# Nanobody mutations against a PucR family regulator

The target is a PucR family transcriptional regulator from Actinomycetes.

Target sequence, possibly a single domain: MTKDIIALTGKMPDAWSVVAGLLAGGPELRLRTAGEGAVLQLCDEGGRPLVSVESPVLVQVPGETVRLLGPEAATDGDGPVWWVEARASTAVPEAERLAGAFAGRLAGMLGGTVWPPGAGESVSV

Starting nanobody, numbered sequentially: QLQLVESGGGLVQAGGSMRLSCAASRNSNILEVGWHRQAPGKQRELVAKIFLAEPTYADSVKGRFTISRDNTKNTVYLQMNSLKVEDTAVYYCAALDLDDIPEYWGQGTQVTVSS

Modelled complex:
């Protein structure tokens, strides 16, 4: 089972921003690719998957984020937005916090918001 | 250590097509792979890349070039159609491997488009 958290960013996510955003969750965390290269997994030190990040997708249809996620997913303007989906394992209590923090960091770096509302505000200071 | 080997370059007439290949030396955790080019006297520029499964293209090549990846062969391809003289450059394969940061570059392959 997974919990979905979406970063909706104005700037295109680059590999370095995604990697830095995931590894900022702690020095014990590890990365690997999965899904024939289509998925980036954040894992614990023992290799247990915690968060899976899908390939970022450019959403160009106006209003599409609201249609898919509801009115709380409205973005500034009608311009295209990058959809970055992070799926948190429900088997690991910390996974949802890590996914939310990742999405919040990405939205901060690249300009944007996090769905569901409040998920990105769990970022540690 | 990851090694990237480009092939497929050469001479082609304007309007023609060419496919470049970039073979990786091993199975790896390649996060991003793509093609850059450098024309004489110009800065190296991104042509196309795949980040995870998402391709991205420079505006100058959109609709003419297609990047694709065959993970069973550890190979990425650049299909170049409707070639123009301004596409003449050395084309470099570059990859970001999770196991070997920083980014790795191939030696380059020359593409020459004649009018």
């Amino acid at each position: 089972m997974t919990k979905d958290i979406i970063a909706l960013t104005g700037k295109m996510p680059d590999a370095w921003s995604v990697v830095a955003g995931l590894l900022a969750g702690g020095p014990e965390l590890r990365l690997r690719t999965a899904g024939e290269g289509a998925v980036l997994q954040l894992c614990d030190e023992g290799g247990r998957p915690l968060v899976s990040v899908e390939s970022p997708v450019l959403v160009q249809v106006p209003g599409e984020t609201v249609r898919l996620l509801g009115p709380e997913a409205a973005t500034d303007g009608d311009g295209p937005v990058w959809w970055v989906e992070a799926r948190a394992s429900t088997a690991v209590p910390e996974a949802e916090r890590l996914a939310g923090a990742f999405a919040g960091r990405l939205a901060g770096m690249l300009g944007g918001t996090v769905w569901p509302p409040g998920a990105g505000e769990s970022v540690s200071v | 250590q990851l090694q990237l080997v480009e092939s497929g370059g050469g001479l082609v007439q304007a309007g023609g097509s060419m496919r470049l290949s970039c073979a990786a030396s091993r199975n790896s955790n390649i996060l991003e792979v793509g093609w850059h080019r450098q024309a004489p006297g110009k800065q190296r520029e991104l042509v196309a890349k795949i980040f995870l499964a998402e391709p991205t293209y420079a505006d100058s090549v959109k609709g003419r070039f297609t990047i694709s990846r065959d993970n069973t062969k550890n190979t990425v391809y650049l299909q170049m159609n409707s070639l123009k003289v301004e596409d003449t450059a050395v084309y470099y394969c570059a990859a970001l491997d999770l196991d070997d940061i920083p980014e790795y570059w191939g030696q380059g392959t020359q593409v020459t488009v004649s009018s």

All structures and binding effects here are computed predictions, not experimental findings.

## CDR1 and CDR2 around target Ala38

Q: In the starting nanobody, our first reference, Leu52 rests against target Ala38, Val39, Leu40 and Ser55. Does the L52I variant hold on more tightly?

A: Seemingly not; its predicted grip stays similar, and the reference stands. Isoleucine, similarly sized and nonpolar, keeps those partners, though contacts elsewhere with target Met12 and Trp82 lapse.

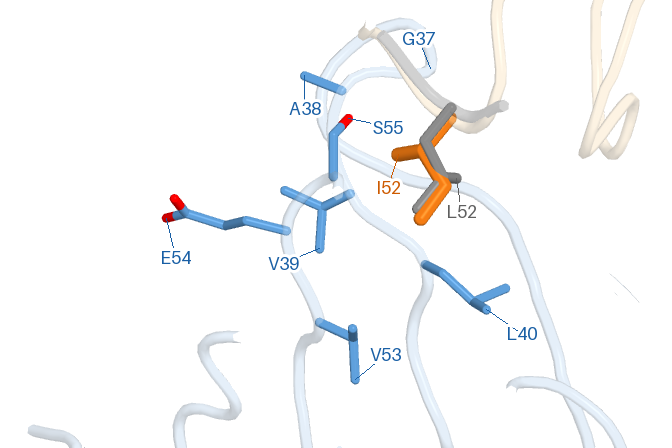
L52I, with the old side chain gray, the new orange, and target residues including Val39 and Leu40 blue. Only one of the repeated predictions is pictured each time, with dashes for its possible hydrogen bonds; the text goes by what most predictions agree on, which may be fewer bonds.

Q: Does L52H, replacing the same leucine, outperform the reference?

A: No; it is predicted to underperform badly. Histidine hydrogen-bonds to the backbone of target Gly37 and Ala38, but that may not repay burying a polar ring beside nonpolar residues.

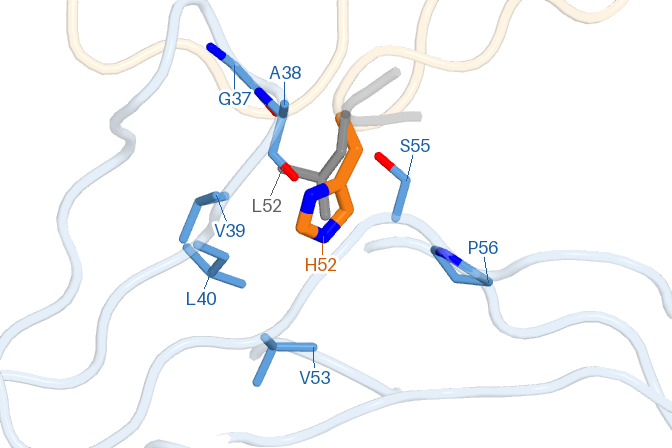
L52H beside target Gly37, Ala38, Val39 and Leu40.

Q: Binder Ile30 only grazes target Thr33. Would I30P hurt binding?

A: Yes, it is predicted to hurt. The binder sits differently, with proline skimming target Glu36, Gly37 and Ala38. Its rigid ring may reshape CDR1.

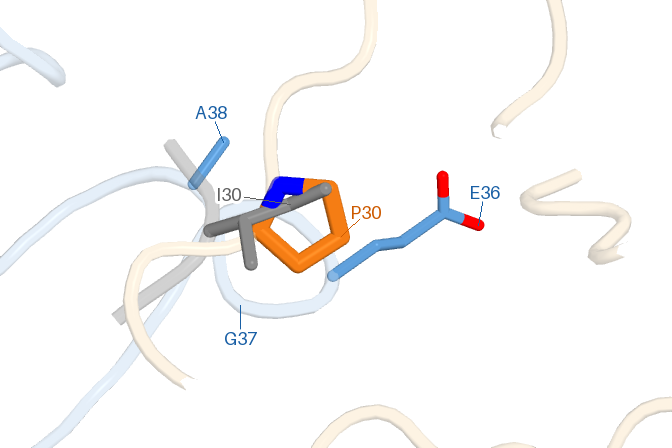
I30P near target Glu36, Gly37 and Ala38, with the old binder overlaid on the new pose.

Q: I30Y/L31Y/L52T changes binder Ile30 and Leu52 again, along with Leu31, which touches target Ala15 and Leu40. Is binding lost?

A: Yes, predicted binding declines sharply. In an altered pose, binder Tyr30 takes over Leu52's patch, Tyr31 meets target Glu36 and Gly37, and Thr52 moves to target Asp14, Ala15 and Trp16. The rearrangement apparently fits poorly.

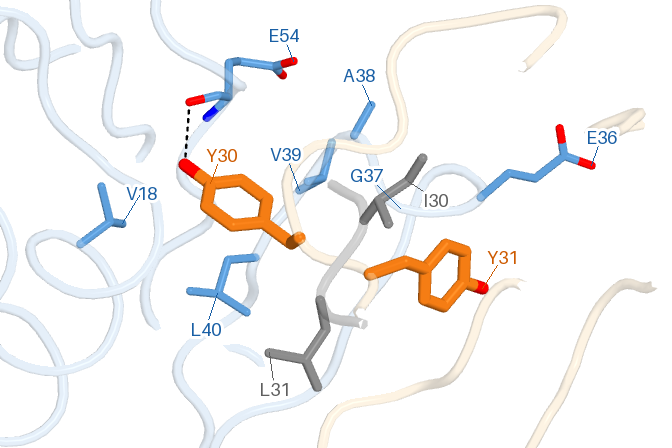
I30Y/L31Y near target Glu36, Gly37 and Leu40, with the old binder overlaid on the new pose.

## CDR2 and CDR3 near target Ser55 and Arg32

Q: Binder Ala53 touches target Ala38, and its backbone hydrogen-bonds to target Ser55; binder Leu98 lies against target Leu31 and Arg32. Does A53W/L98S hold on more tightly?

A: Seemingly not; its modelled grip loosens greatly, and no reliable pose emerges. Tryptophan's bulk or serine's loss of nonpolar surface could be responsible.

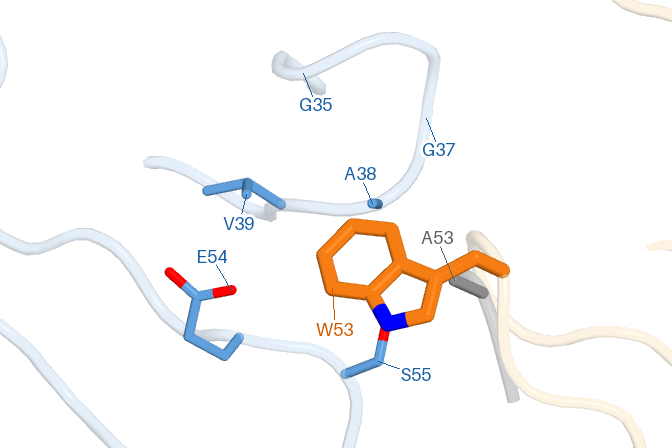
A53W overlaid on the earlier pose, near target Ala38 and Ser55.

Q: Besides Leu52, L52V/E54V/T56M replaces binder Glu54, which touches target Trp82, and binder Thr56, which touches target Met12. Does it outperform the reference?

A: No, it is predicted to underperform. Binder Val52 loses target Val39 and Leu40, Val54 switches to target Pro56, and Met56 keeps target Met12. Valine may be too short at 52, though that mutation is not isolated.

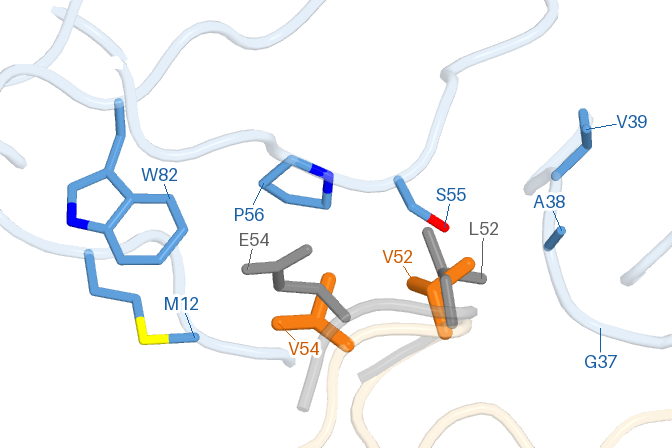
L52V/E54V near target Ala38, Pro56 and Trp82.

Q: A53R/P55I/T56P replaces binder Ala53 and Thr56 again, plus Pro55, which lacks a lasting target contact. Would it hurt binding?

A: No, it is actually predicted to help, and becomes the reference. Binder Arg53 keeps alanine's interactions and adds packing against target Ser55. Binder Ile55 stays unengaged, while Pro56 and now Glu54 touch target Met12. Extra packing or altered loop shape could explain the gain.

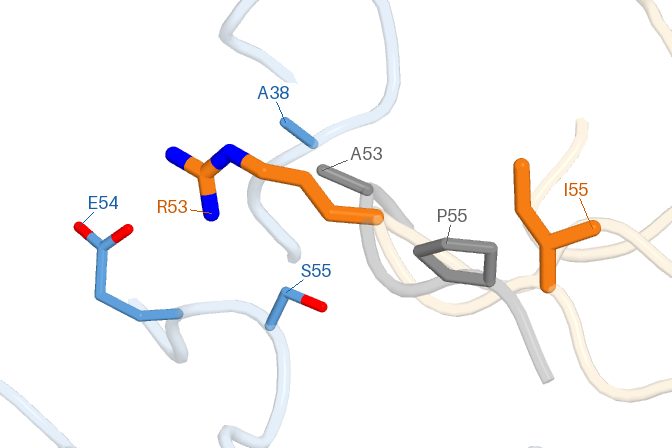
A53R/P55I with target Ala38, Glu54 and Ser55.

## CDR1 near target Thr33 and Ala15

Q: Binder Asn29 leans on target Arg32 and hydrogen-bonds to target Thr33. Is binding lost with N29D?

A: Yes, computed binding declines. Aspartate still bonds to Thr33 but, despite its negative charge, loses the Arg32 contact, a possible cause.

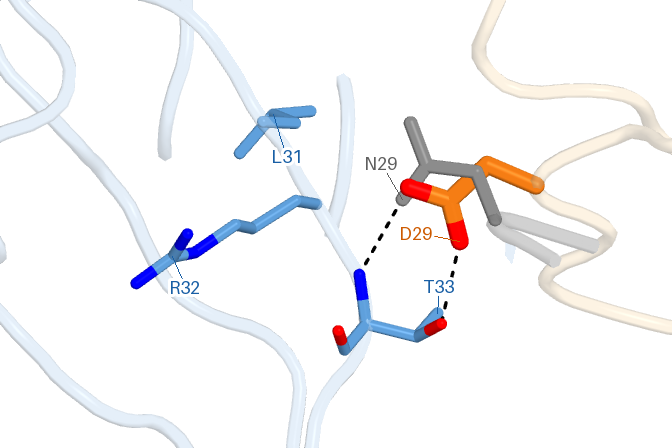
N29D beside target Arg32 and Thr33.

Q: Binder Glu32 touches target Ala15. Does E32S hold on more tightly?

A: Seemingly not; its predicted grip is far looser, with no dependable pose. That small contact hardly explains so large an effect.

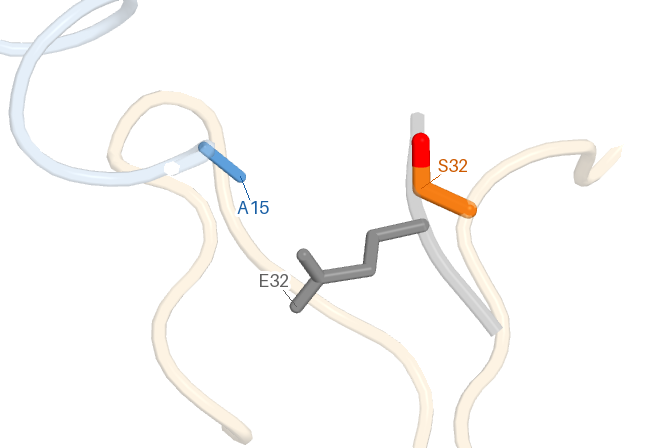
E32S overlaid on the earlier pose, beside target Ala15.

## The loops across the target's helix and strands

Q: Binder Phe51 covers target Asp14, Ala15, Val18 and Pro56, while the binder's own Pro56 touches target Met12. Does F51G/P56A outperform the reference?

A: No; its predicted performance is far poorer, and its placement uncertain. Removing the aromatic ring and loosening the backbone could both contribute.

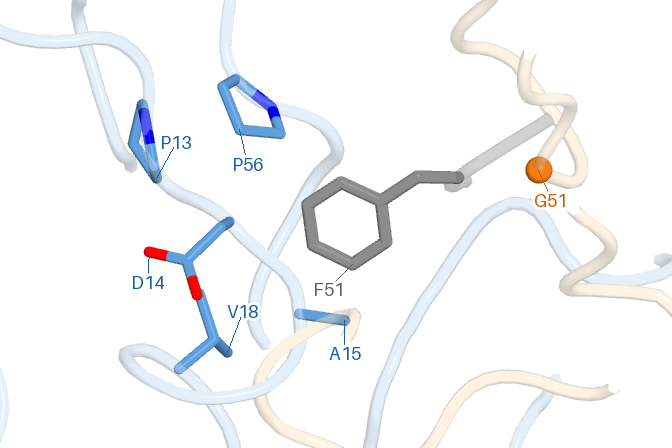
F51G overlaid on the earlier pose, near target Asp14, Ala15 and Val18.

Q: F51V/L98I replaces that phenylalanine and the binder leucine lying against target Leu31 and Arg32. Would it hurt binding?

A: Yes, it is predicted to hurt badly, leaving no trustworthy pose. Both replacements are nonpolar, so shape probably matters at one or both sites.

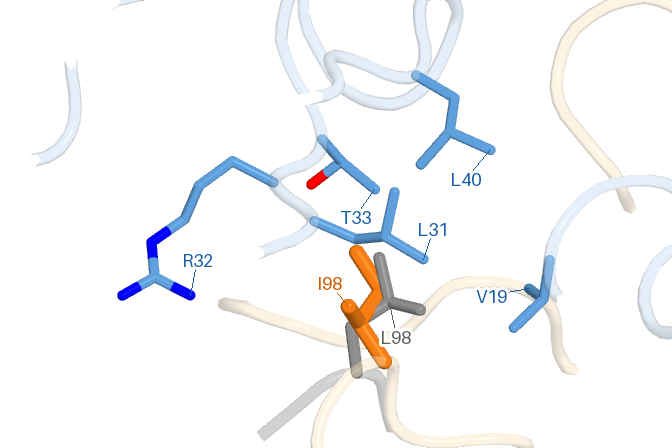
L98I overlaid on the earlier pose, near target Leu31 and Arg32.

Q: Binder Glu54 touches target Met12 and Trp82. Is binding lost with E54L?

A: No, predicted binding improves, making this the reference. Leucine settles against target Trp82 and Pro56, the latter no longer touched by binder Phe51. These rings probably suit a nonpolar neighbour of leucine's size better than a charged one.

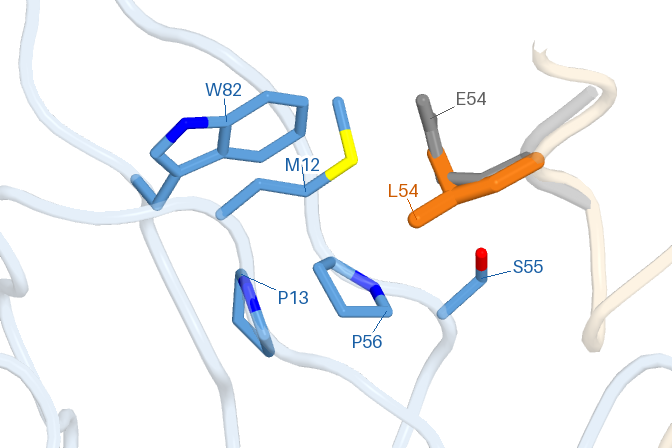
E54L beside target Met12, Pro56 and Trp82.

Q: Binder Leu31 touches target Ala15 and Leu40, and binder Leu96 meets target Trp16. Does L31K/L96N hold on more tightly?

A: Seemingly not; its computed grip loosens greatly, and the pose is unresolved. Polar replacements likely suit one or both of these greasy patches poorly.

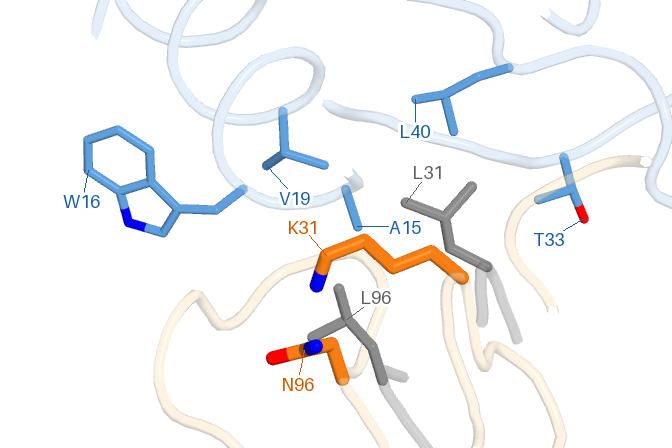
L31K/L96N with target Ala15, Trp16 and Leu40.

Q: Binder Phe51 touches target Asp14, Ala15 and Val18; binder Arg53 touches target Ala38 and Ser55. Does F51L/R53A outperform the reference?

A: No, it is predicted to underperform. Leucine misses Val18, and alanine keeps only the backbone hydrogen bond to Ser55. Either loss of packing might matter.

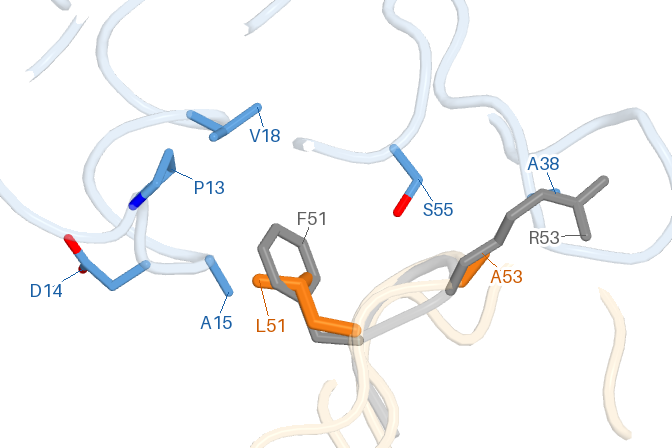
F51L/R53A near target Val18, Ala38 and Ser55.

Q: Binder Asn29 engages target Arg32 and Thr33, while binder Pro102 just brushes target Trp16. Would N29D/P102E hurt binding?

A: No, it is expected to help, and becomes the reference. Aspartate bonds to and rests against Thr33; glutamate finds no steady partner. Binder Leu52 regains target Leu40, lost with A53R/P55I/T56P, and binder Ile101 reaches target Leu23. N29D alone fares worse on an earlier reference, so P102E or the changed background may matter, perhaps indirectly.

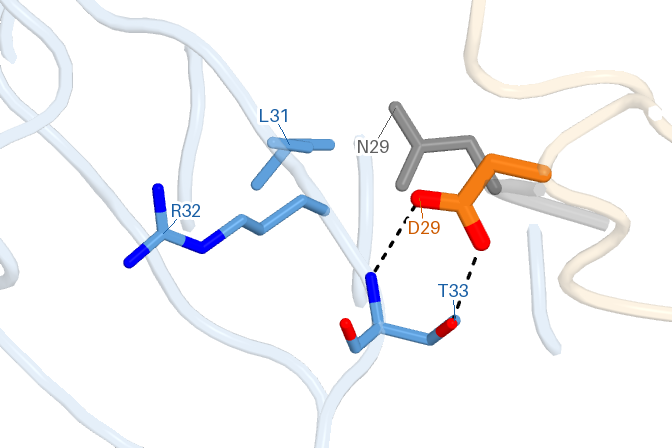
N29D with target Leu31, Arg32 and Thr33.

Q: Binder Arg53 still rests against target Ala38 and Ser55. Is binding lost with R53N?

A: No, predicted binding is preserved, and the reference stays. Asparagine keeps the packing and backbone hydrogen bond, suggesting that positive charge is unnecessary.

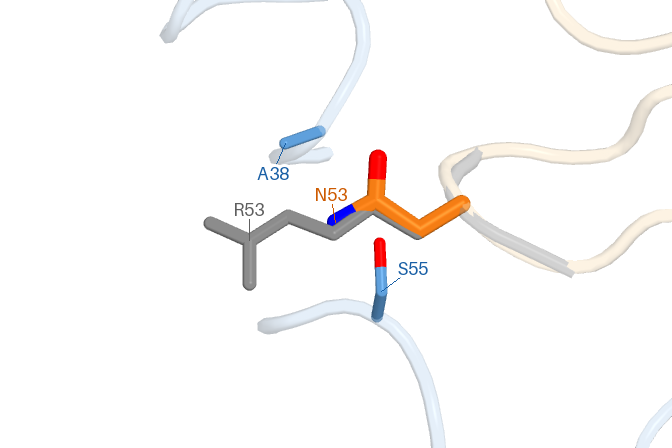
R53N beside target Ala38 and Ser55.

Q: R53F/L54F/L98Y replaces that arginine, binder Leu54 beside target Pro56 and Trp82, and binder Leu98 beside target Leu31 and Arg32. Does it hold on more tightly?

A: Seemingly not; its predicted grip loosens greatly, and it cannot be placed reliably. One or more of the aromatic rings may be too bulky for its site.

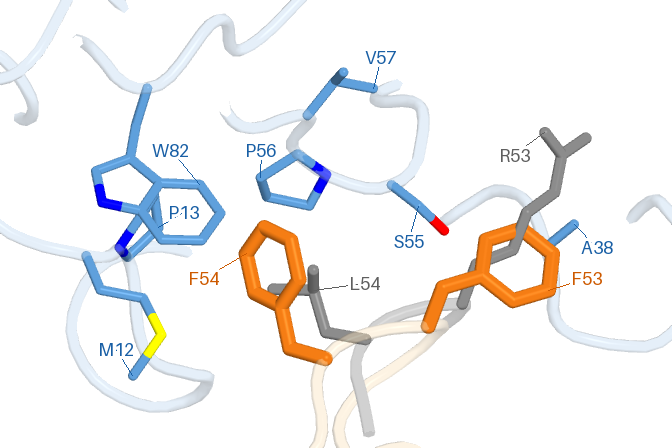
R53F/L54F overlaid on the earlier pose, near target Ala38, Ser55, Pro56 and Trp82.

Q: Binder Phe51 still covers target Asp14, Ala15 and Val18. Does F51L alone outperform the reference?

A: No; its modelled performance is on par, so phenylalanine remains. Leucine again misses Val18, apparently at little cost. This points toward R53A in the F51L/R53A decline, although the backgrounds differ.

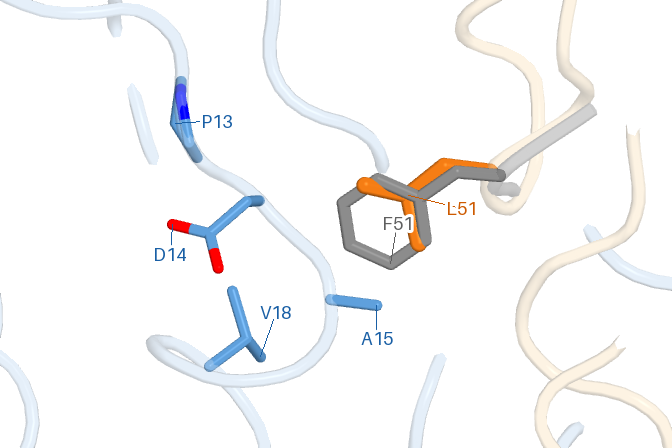
F51L beside target Asp14, Ala15 and Val18.

## The whole interface

The best design carries N29D/A53R/E54L/P55I/T56P/P102E. It is predicted to bind far better than the starting nanobody, and its interface is modelled with confidence.

Final sequence: QLQLVESGGGLVQAGGSMRLSCAASRNSDILEVGWHRQAPGKQRELVAKIFLRLIPYADSVKGRFTISRDNTKNTVYLQMNSLKVEDTAVYYCAALDLDDIEEYWGQGTQVTVSS

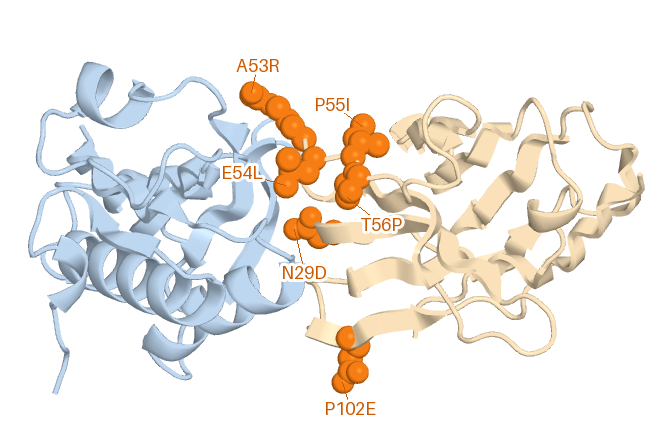
The final complex, with the target pale blue, the binder pale orange, and side chains that differ from the start as orange spheres.

The predictions favor a largely nonpolar interface built from medium-sized side chains. Binder Leu31 and Leu52 share target Leu40, with isoleucine also tolerated at 52. Binder position 51 takes phenylalanine or leucine against target Asp14 and Ala15, and position 54 prefers leucine to glutamate beside target Pro56 and Trp82. In CDR3, Leu96 and Ile101 cover target Trp16, while Leu98 meets target Leu31 and Arg32.

Among the binder's polar residues, they favor keeping Glu32, a hydrogen-bonding partner for target Thr33 at 29, and arginine or asparagine at 53 against target Ala38 and Ser55.

They disfavor histidine at binder position 52, proline at 30 and serine at 32. Aromatic rings at 53, very small residues at 51, and replacing Leu31, Leu96 or Leu98 also look risky, though that evidence comes only from combined mutations.